Biochemist: The target is sigma-70 region 2 from Pedobacter: MKINYSSCPDIELVNLLSEDDEHAYLEIFSRYNKLLYSHAYNKLREREDAKDIVSEVFYALWAKRQQTLPRENLVGYLFMAVRYKIADFLSRKQVKQNYIASLQTYIDQSGAYTDHLVREKQLKEIIEEEVSALPARMQEIFRMSRFEQMSHKEIAEKLELSEQTIKDQVKKALRILRIKLGLIAYLTLFFKIF

The starting design is a 65-residue minibinder: MDPEIKKEVLEIVKNIDDIEKVFEKLYKLAEKISKSEKSLDEKAEEFFFLTEKFDEKLEKWLSKN

Predicted complex (target, then binder):
């Protein structure tokens, strides 16, 4: 049976892609390559870097085609893949592999699961969940600083640590929370628009 | 990008300090964008603007003190 790929919905293309259908892959590329490039270029302002990132996203899509992909929101998956690659590129610092794996797992599950969670919860509850997921000592220090409004000196004295250690832990906590909460907000707004 | 959407986003992030309320209003604006007859490219551009401004606001909110 001949397939008119240009008329296929994204969910059908993802199913065909998982079956090694090269025409489904090319149709996905045709639909989204310009949009993903525009996104990457808007952040990087460097044409060759933006092209490289989009190419890496599509290469990864093909390479992982037989793994579980989000069937309900291909566009969301592709945007998050680009955003992830941009963050990695801009840091130039080694992004830790476990953090990368955690983001990829979150992206892979982003369709139905994430949409349901966000619709049922307020941002306040999501913030508390992410604070609770911080490493134990970092969470303790962050809560003392931000929720109990203790100075770094007061926290250092209470925990018998240096003020520099407290400052570093708060800084790390803020970086983690900004990335995770930003990602959650990004996905929520993405799935609402797309 | 629709100038009205740009203006609404900027007004929300400028005039509201409560991060939960900022997000709530941006979410409602996202619903408006979703229902529009705009092209995918234009919706994407507006989406990127929304998320960029929310990220900026979130950073300020997290970094107080």
């Amino acid at each position: 049976m001949k397939i008119n790929y240009s008329s296929c919905p994204d969910i059908e293309l993802v199913n065909l892609l998982s079956e090694d259908d090269e025409h489904a892959y090319l149709e996905i590329f045709s639909r989204y390559n310009k949009l993903l490039y525009s996104h990457a270029y808007n952040k990087l302002r460097e044409r060759e870097d933006a092209k490289d990132i989009v190419s890496e996203v599509f290469y990864a899509l093909w390479a992982k085609r037989q793994q579980t992909l989000p069937r309900e929101n291909l566009v969301g998956y592709l945007f998050m893949a680009v955003r992830y690659k941009i963050a990695d590129f801009l840091s130039r610092k080694q992004v830790k592999q476990n953090y990368i794996a955690s983001l990829q797992t979150y992206i892979d599950q982003s369709g139905a699961y994430t949409d349901h969670l966000v619709r049922e919860k307020q941002l306040k509850e999501i913030i508390e969940e992410e604070v609770s997921a911080l490493p134990a000592r970092m969470q303790e220090i962050f809560r003392m600083s931000r929720f109990e409004q203790m100075s770094h000196k007061e926290i250092a004295e209470k925990l018998e640590l240096s003020e520099q250690t407290i400052k570093d832990q708060v800084k790390k906590a803020l970086r983690i929370l900004r990335i995770k909460l930003g990602l959650i907000a990004y996905l929520t707004l993405f799935f609402k628009i797309f | 990008m629709d100038p009205e959407i740009k203006k609404e986003v900027l007004e929300i992030v400028k005039n509201i300090d409560d991060i939960e309320k900022v997000f709530e209003k941006l979410y409602k604006l996202a619903e408006k964008i979703s229902k529009s007859e705009k092209s995918l490219d234009e919706k994407a551009e507006e989406f990127f603007f929304l998320t960029e401004k929310f990220d900026e606001k979130l950073e300020k909110w997290l970094s107080k003190n």

Where do they meet?

Structural biologist: The binder's second and third helices lie against a mostly helical site. There the target offers hydrophobic side chains such as L123, I127, L189 and I193, along with basic ones such as R178 and K192. All structures and outcomes here come from computation, not from experiment.

Biochemist: What does F47->S do in the binder's third helix?

Structural biologist: It is predicted to weaken binding. F47 nestles among the target's Y186, L189, F190, I193 and F194, whereas serine reaches only F190 and I193. The binder's L50 picks up L189, but the small polar replacement probably leaves this hydrophobic patch poorly covered. F47 stays.

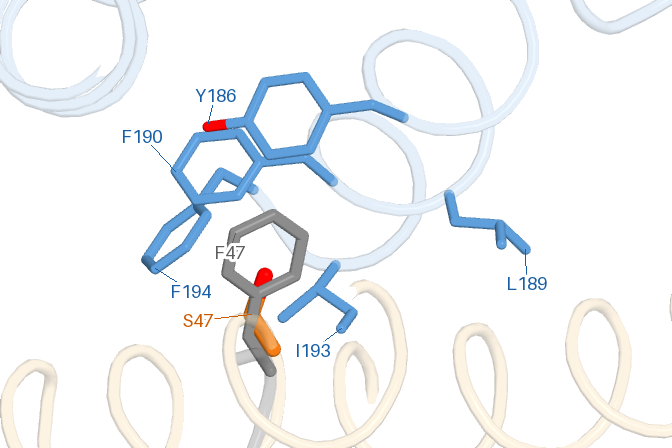
F47->S, with the old side chain in gray, the new one in orange and target residues Y186, L189, F190, I193 and F194 in blue. Here and below, any dashes link polar atoms that lie close in one sampled model; only those that persist from model to model count as bonds in the text.

Biochemist: And L50->E, a turn further along?

Structural biologist: Predicted affinity falls sharply. L50 only grazes the target's I193, and the variant cannot be placed reliably, so contacts explain little. A charge here may disturb the packing of the binder's own helices.

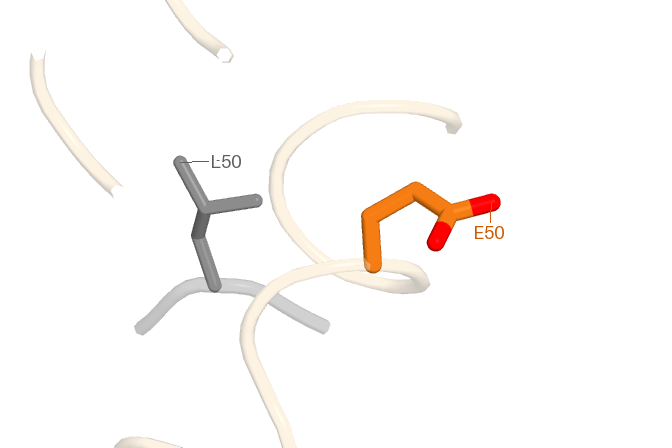
L50->E, with the old binder overlaid on the new pose and no target residue near enough to draw.

Biochemist: What about E31->Y with I33->W, in the second helix?

Structural biologist: The pair is far inferior by the score. E31 forms a salt bridge with the target's K192, and I33 rests on its I193. Losing the charge or adding bulky rings could be responsible, but the variant's pose is uncertain and neither replacement appears alone.

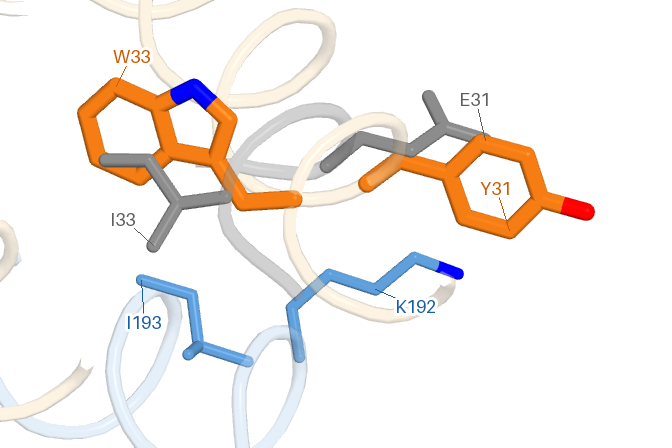
E31->Y and I33->W beside target residues K192 and I193.

Biochemist: How does F47->V fare?

Structural biologist: It is predicted to destabilize the complex greatly, and no dependable pose emerges. Valine is hydrophobic, but presumably too short to span the patch that the phenyl ring covers.

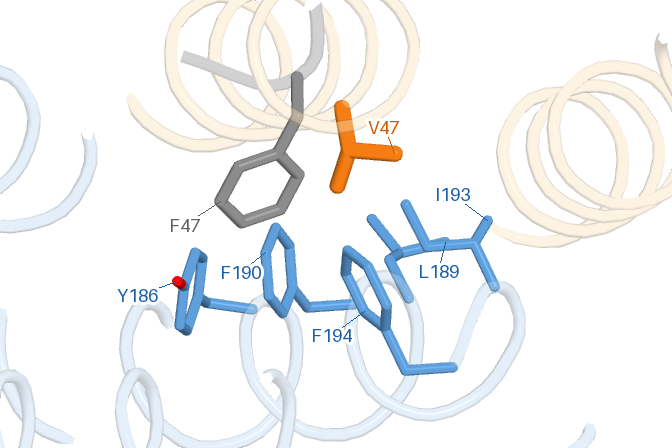
F47->V with target residues Y186, L189, F190, I193 and F194.

Biochemist: And I33->V?

Structural biologist: Predicted affinity is essentially unchanged. Valine still touches the target's I193, so isoleucine's extra carbon seems dispensable. The starting sequence remains the best design so far.

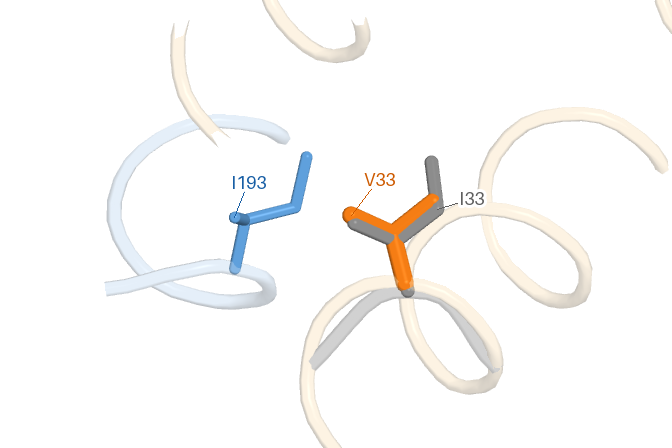
I33->V near the target's I193, with the old binder overlaid on the new pose.

Biochemist: What happens with E20->Q and F48->D together?

Structural biologist: Predicted affinity rises, and both are carried forward. The binder shifts on the target. In the second helix, E20 lay against the target's K124, while Q20 meets Q122 and L123 and hydrogen-bonds to the L123 backbone. In the third, F48 lay on the target's H39 and F79, while D48 only brushes Q94 and V95. The gain could come from either replacement or both.

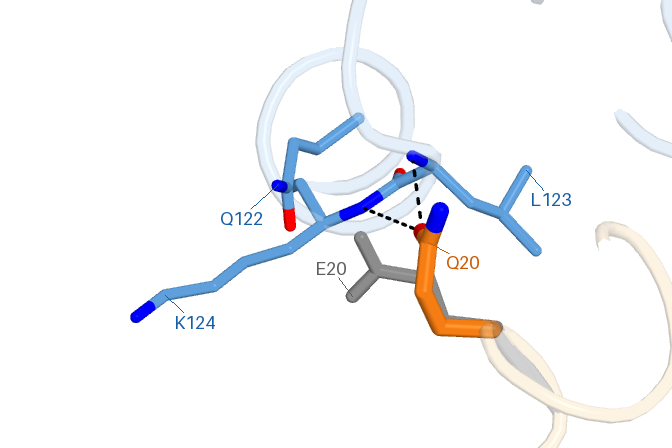
E20->Q with target residues Q122, L123 and K124, the old binder overlaid on the new pose.

Biochemist: On that background, what do F23->L and Y27->K do?

Structural biologist: They are predicted to weaken binding severely. Both second-helix rings contact the target's T188 and L189, with F23 also reaching V118 and A185, and Y27 reaching R119 and K192. The variant has no trustworthy pose. Lost aromatic surface and a lysine near basic target residues are both plausible causes.

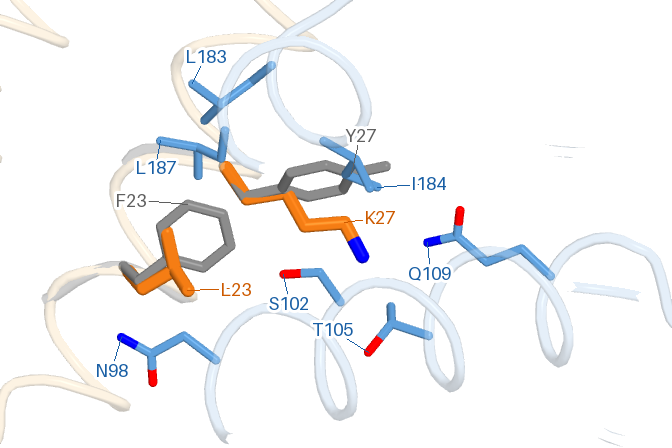
F23->L and Y27->K with target residues including N98, S102, I184 and L187, the old binder overlaid on the new pose.

Biochemist: What about D55->W, in the third helix?

Structural biologist: It is far inferior by the score. D55 makes a salt bridge with the target's R178. Tryptophan instead leans on R178 and G182, and the binder moves. The added bulk apparently cannot make up for the charge pair.

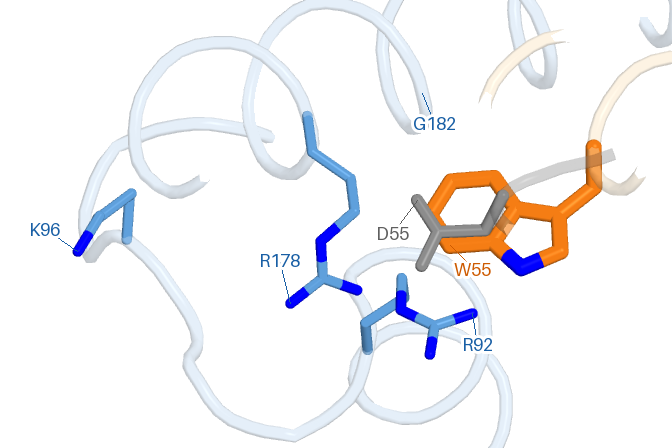
D55->W with target residues R92, K96, R178 and G182.

Biochemist: And K38->A, in the loop between those helices?

Structural biologist: Predicted affinity falls steeply. K38 has only a glancing contact with the target's R45, and the variant's placement is unreliable. The contacts do not account for so large a loss.

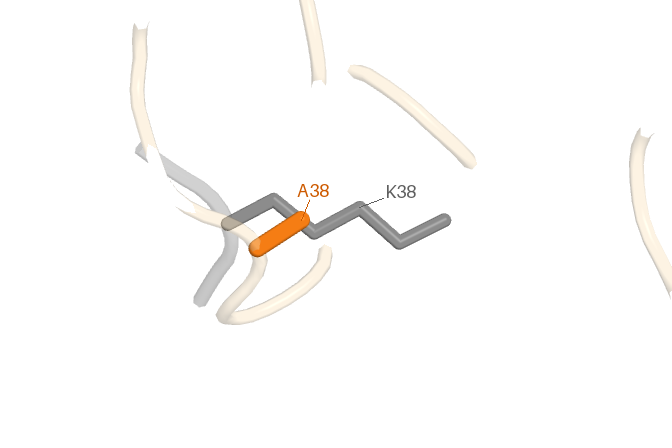
K38->A, with the old binder overlaid on the new pose and no target residue within drawing range.

Biochemist: How does F47->Y compare?

Structural biologist: It is predicted to weaken binding greatly, leaving the pose in doubt. Tyrosine keeps the ring but adds a hydroxyl, which may find neither room nor a partner around the target's L189, F190 and I193.

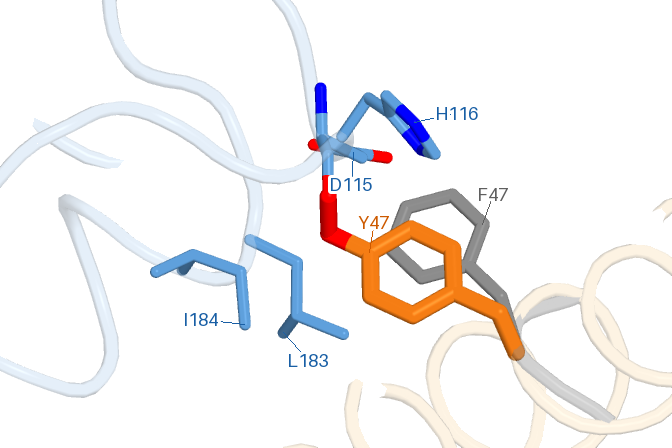
F47->Y with target residues D115, H116, L183 and I184, the old binder overlaid on the new pose.

Biochemist: What does K64->G do, near the binder's C-terminus?

Structural biologist: This variant is superior by the score and becomes the best design so far. Lysine and glycine both merely skim the target's R146, so there is no clear local explanation. Farther away, the binder's Q20 trades its hydrogen bond to the target's L123 backbone for one to Q122 and gains contact with K124. The binder's F23 regains the target's L123, while Y27 loses R119.

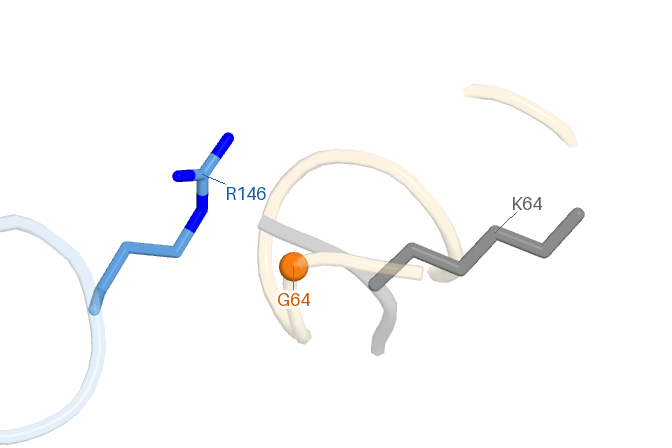
K64->G beside the target's R146.

Biochemist: And W61->L, late in the third helix?

Structural biologist: Predicted affinity falls a long way. W61 sits against the target's I127, and its backbone hydrogen-bonds to R146. Leucine keeps neither interaction and only just reaches R146, which suggests that the large indole helps seat this end of the helix.

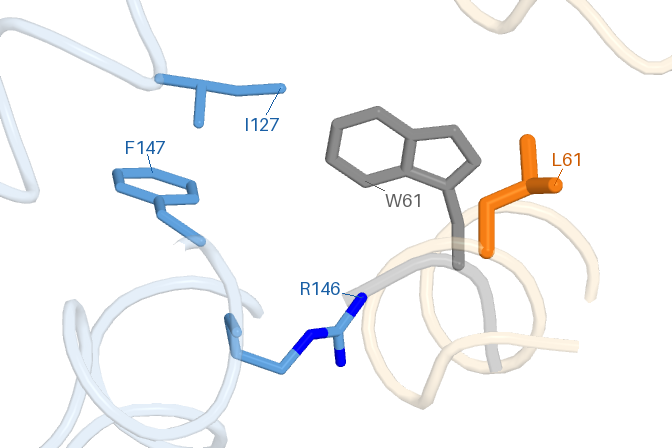
W61->L with target residues I127, R146 and F147.

Biochemist: What about Q20->Y?

Structural biologist: It is predicted to stabilize the complex, so Y20 joins D48 and G64 in the best design so far. Glutamine hydrogen-bonds to the target's Q122 and the K124 backbone. Tyrosine gives up those bonds and lies across E120, L123, K124 and I127, where a ring probably suits the aliphatic side chains and the stems of the charged ones. Along the same helix, the binder's F23, E24 and Y27 gain the target's L103, H116 and R119, respectively.

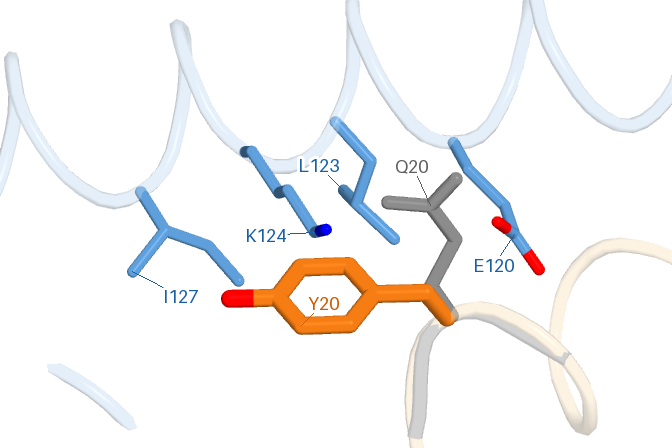
Q20->Y with target residues E120, L123, K124 and I127, the old binder overlaid on the new pose.

Biochemist: How do Y20->E and D41->E fare together?

Structural biologist: The variant is inferior by the score. E20 touches only the target's Q122, giving up tyrosine's broad packing. In the third helix, D41 hydrogen-bonds to the target's N73, whereas the longer E41 rests on V75. Either loss could matter, and neither replacement is kept.

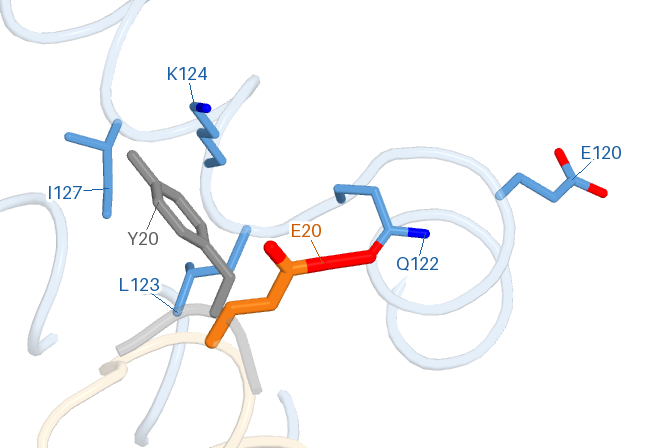
Y20->E with target residues E120, Q122, L123, K124 and I127.

Biochemist: And E59->L, in the third helix?

Structural biologist: Predicted affinity holds about level, and E59 stays. Leucine loses the salt bridge to the target's R178 but still lies against that side chain, and the binder's D55 now packs there too, perhaps compensating.

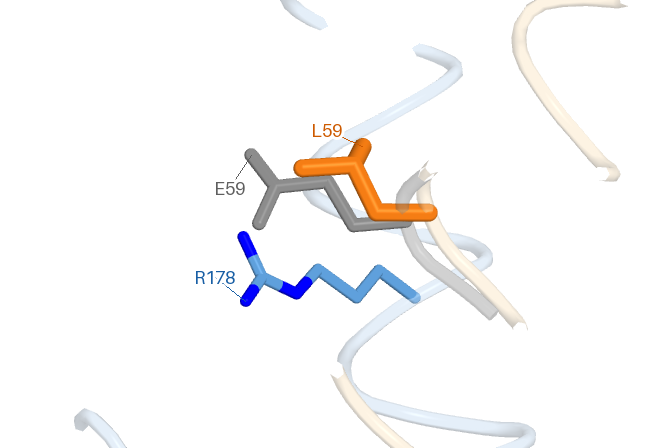
E59->L beside the target's R178.

Biochemist: What happens with A30->E and D41->L?

Structural biologist: Together they are predicted to destabilize the complex severely, with no credible pose. A30, in the second helix, fits against the target's K192 and I193, where glutamate may be too large. Leucine's side chain cannot reproduce D41's hydrogen bond to the target's N73. Their effects cannot be separated.

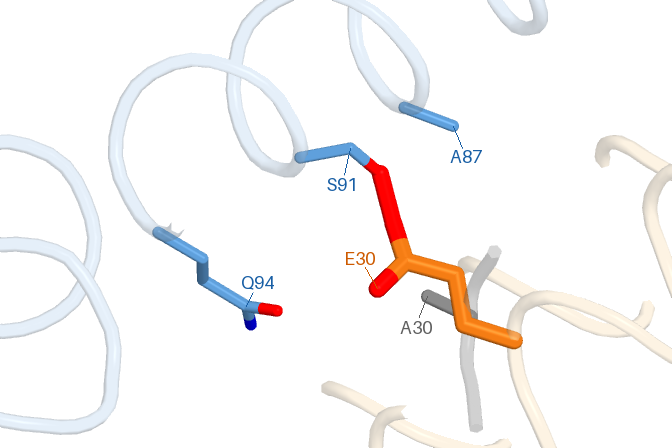
A30->E with target residues A87, S91 and Q94, the old binder overlaid on the new pose.

Biochemist: What does F47->I do?

Structural biologist: It is far inferior by the score. Isoleucine retains the target's L189, F190 and I193 but misses R83, Y186 and F194, which phenylalanine reaches in this background. A branched aliphatic side chain seems a poor substitute for the flat ring, though the contacts do not explain why serine's penalty in the starting design is milder.

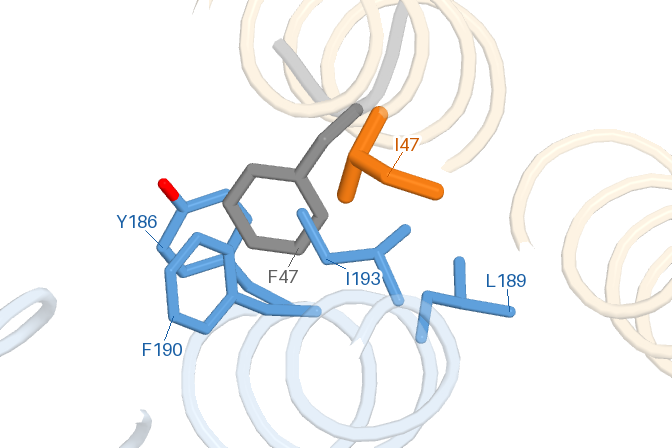
F47->I with target residues Y186, L189, F190 and I193, the old binder overlaid on the new pose.

Biochemist: Which design is best overall?

Structural biologist: The one carrying E20->Y, F48->D and K64->G relative to the start: MDPEIKKEVLEIVKNIDDIYKVFEKLYKLAEKISKSEKSLDEKAEEFDFLTEKFDEKLEKWLSGN

It is far superior to the starting design by the score, and its interface is predicted with confidence. In this model, the binder's D48 forms a salt bridge with the target's R83.

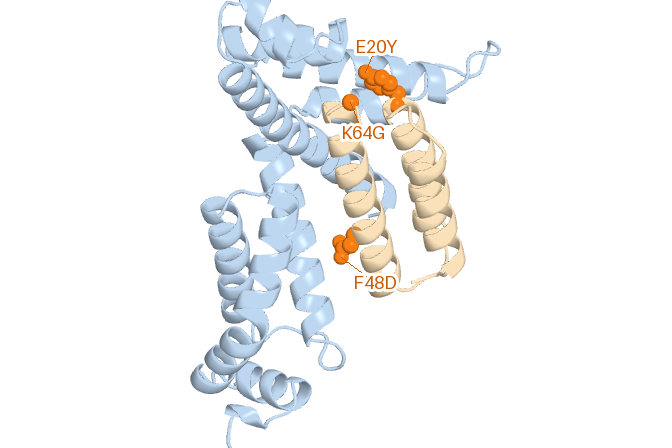
The whole final complex, with the target pale blue, the binder pale orange and the side chains that differ from the start as orange spheres.

Biochemist: So what does this target want from a binder?

Structural biologist: The predictions favor aromatic side chains on the target's hydrophobic patches. The clearest case is phenylalanine at binder position 47, over the target's Y186, L189, F190, I193 and F194, where serine, valine, isoleucine and even tyrosine all fall short. They also favor tyrosine at 20 against the target's L123 and I127, and tryptophan at 61 against I127. The binder's F23 and Y27 look valuable too, though the evidence covers them only as a pair.

Around these rings, the predictions favor aspartate at binder position 55 near the target's R178, while position 59 tolerates leucine and 33 tolerates valine. Support for the binder's small A30 and acidic E31, D41 and D48 is less direct, coming from paired replacements. Its L50, K38 and G64 are preferred despite scant contact with the target, so a marginal contact does not mean a position is free to change. The replacements to avoid are those that shrink the rings at 47 and 61, put a charge at 50, or exchange the acid at 55 for a bulky ring.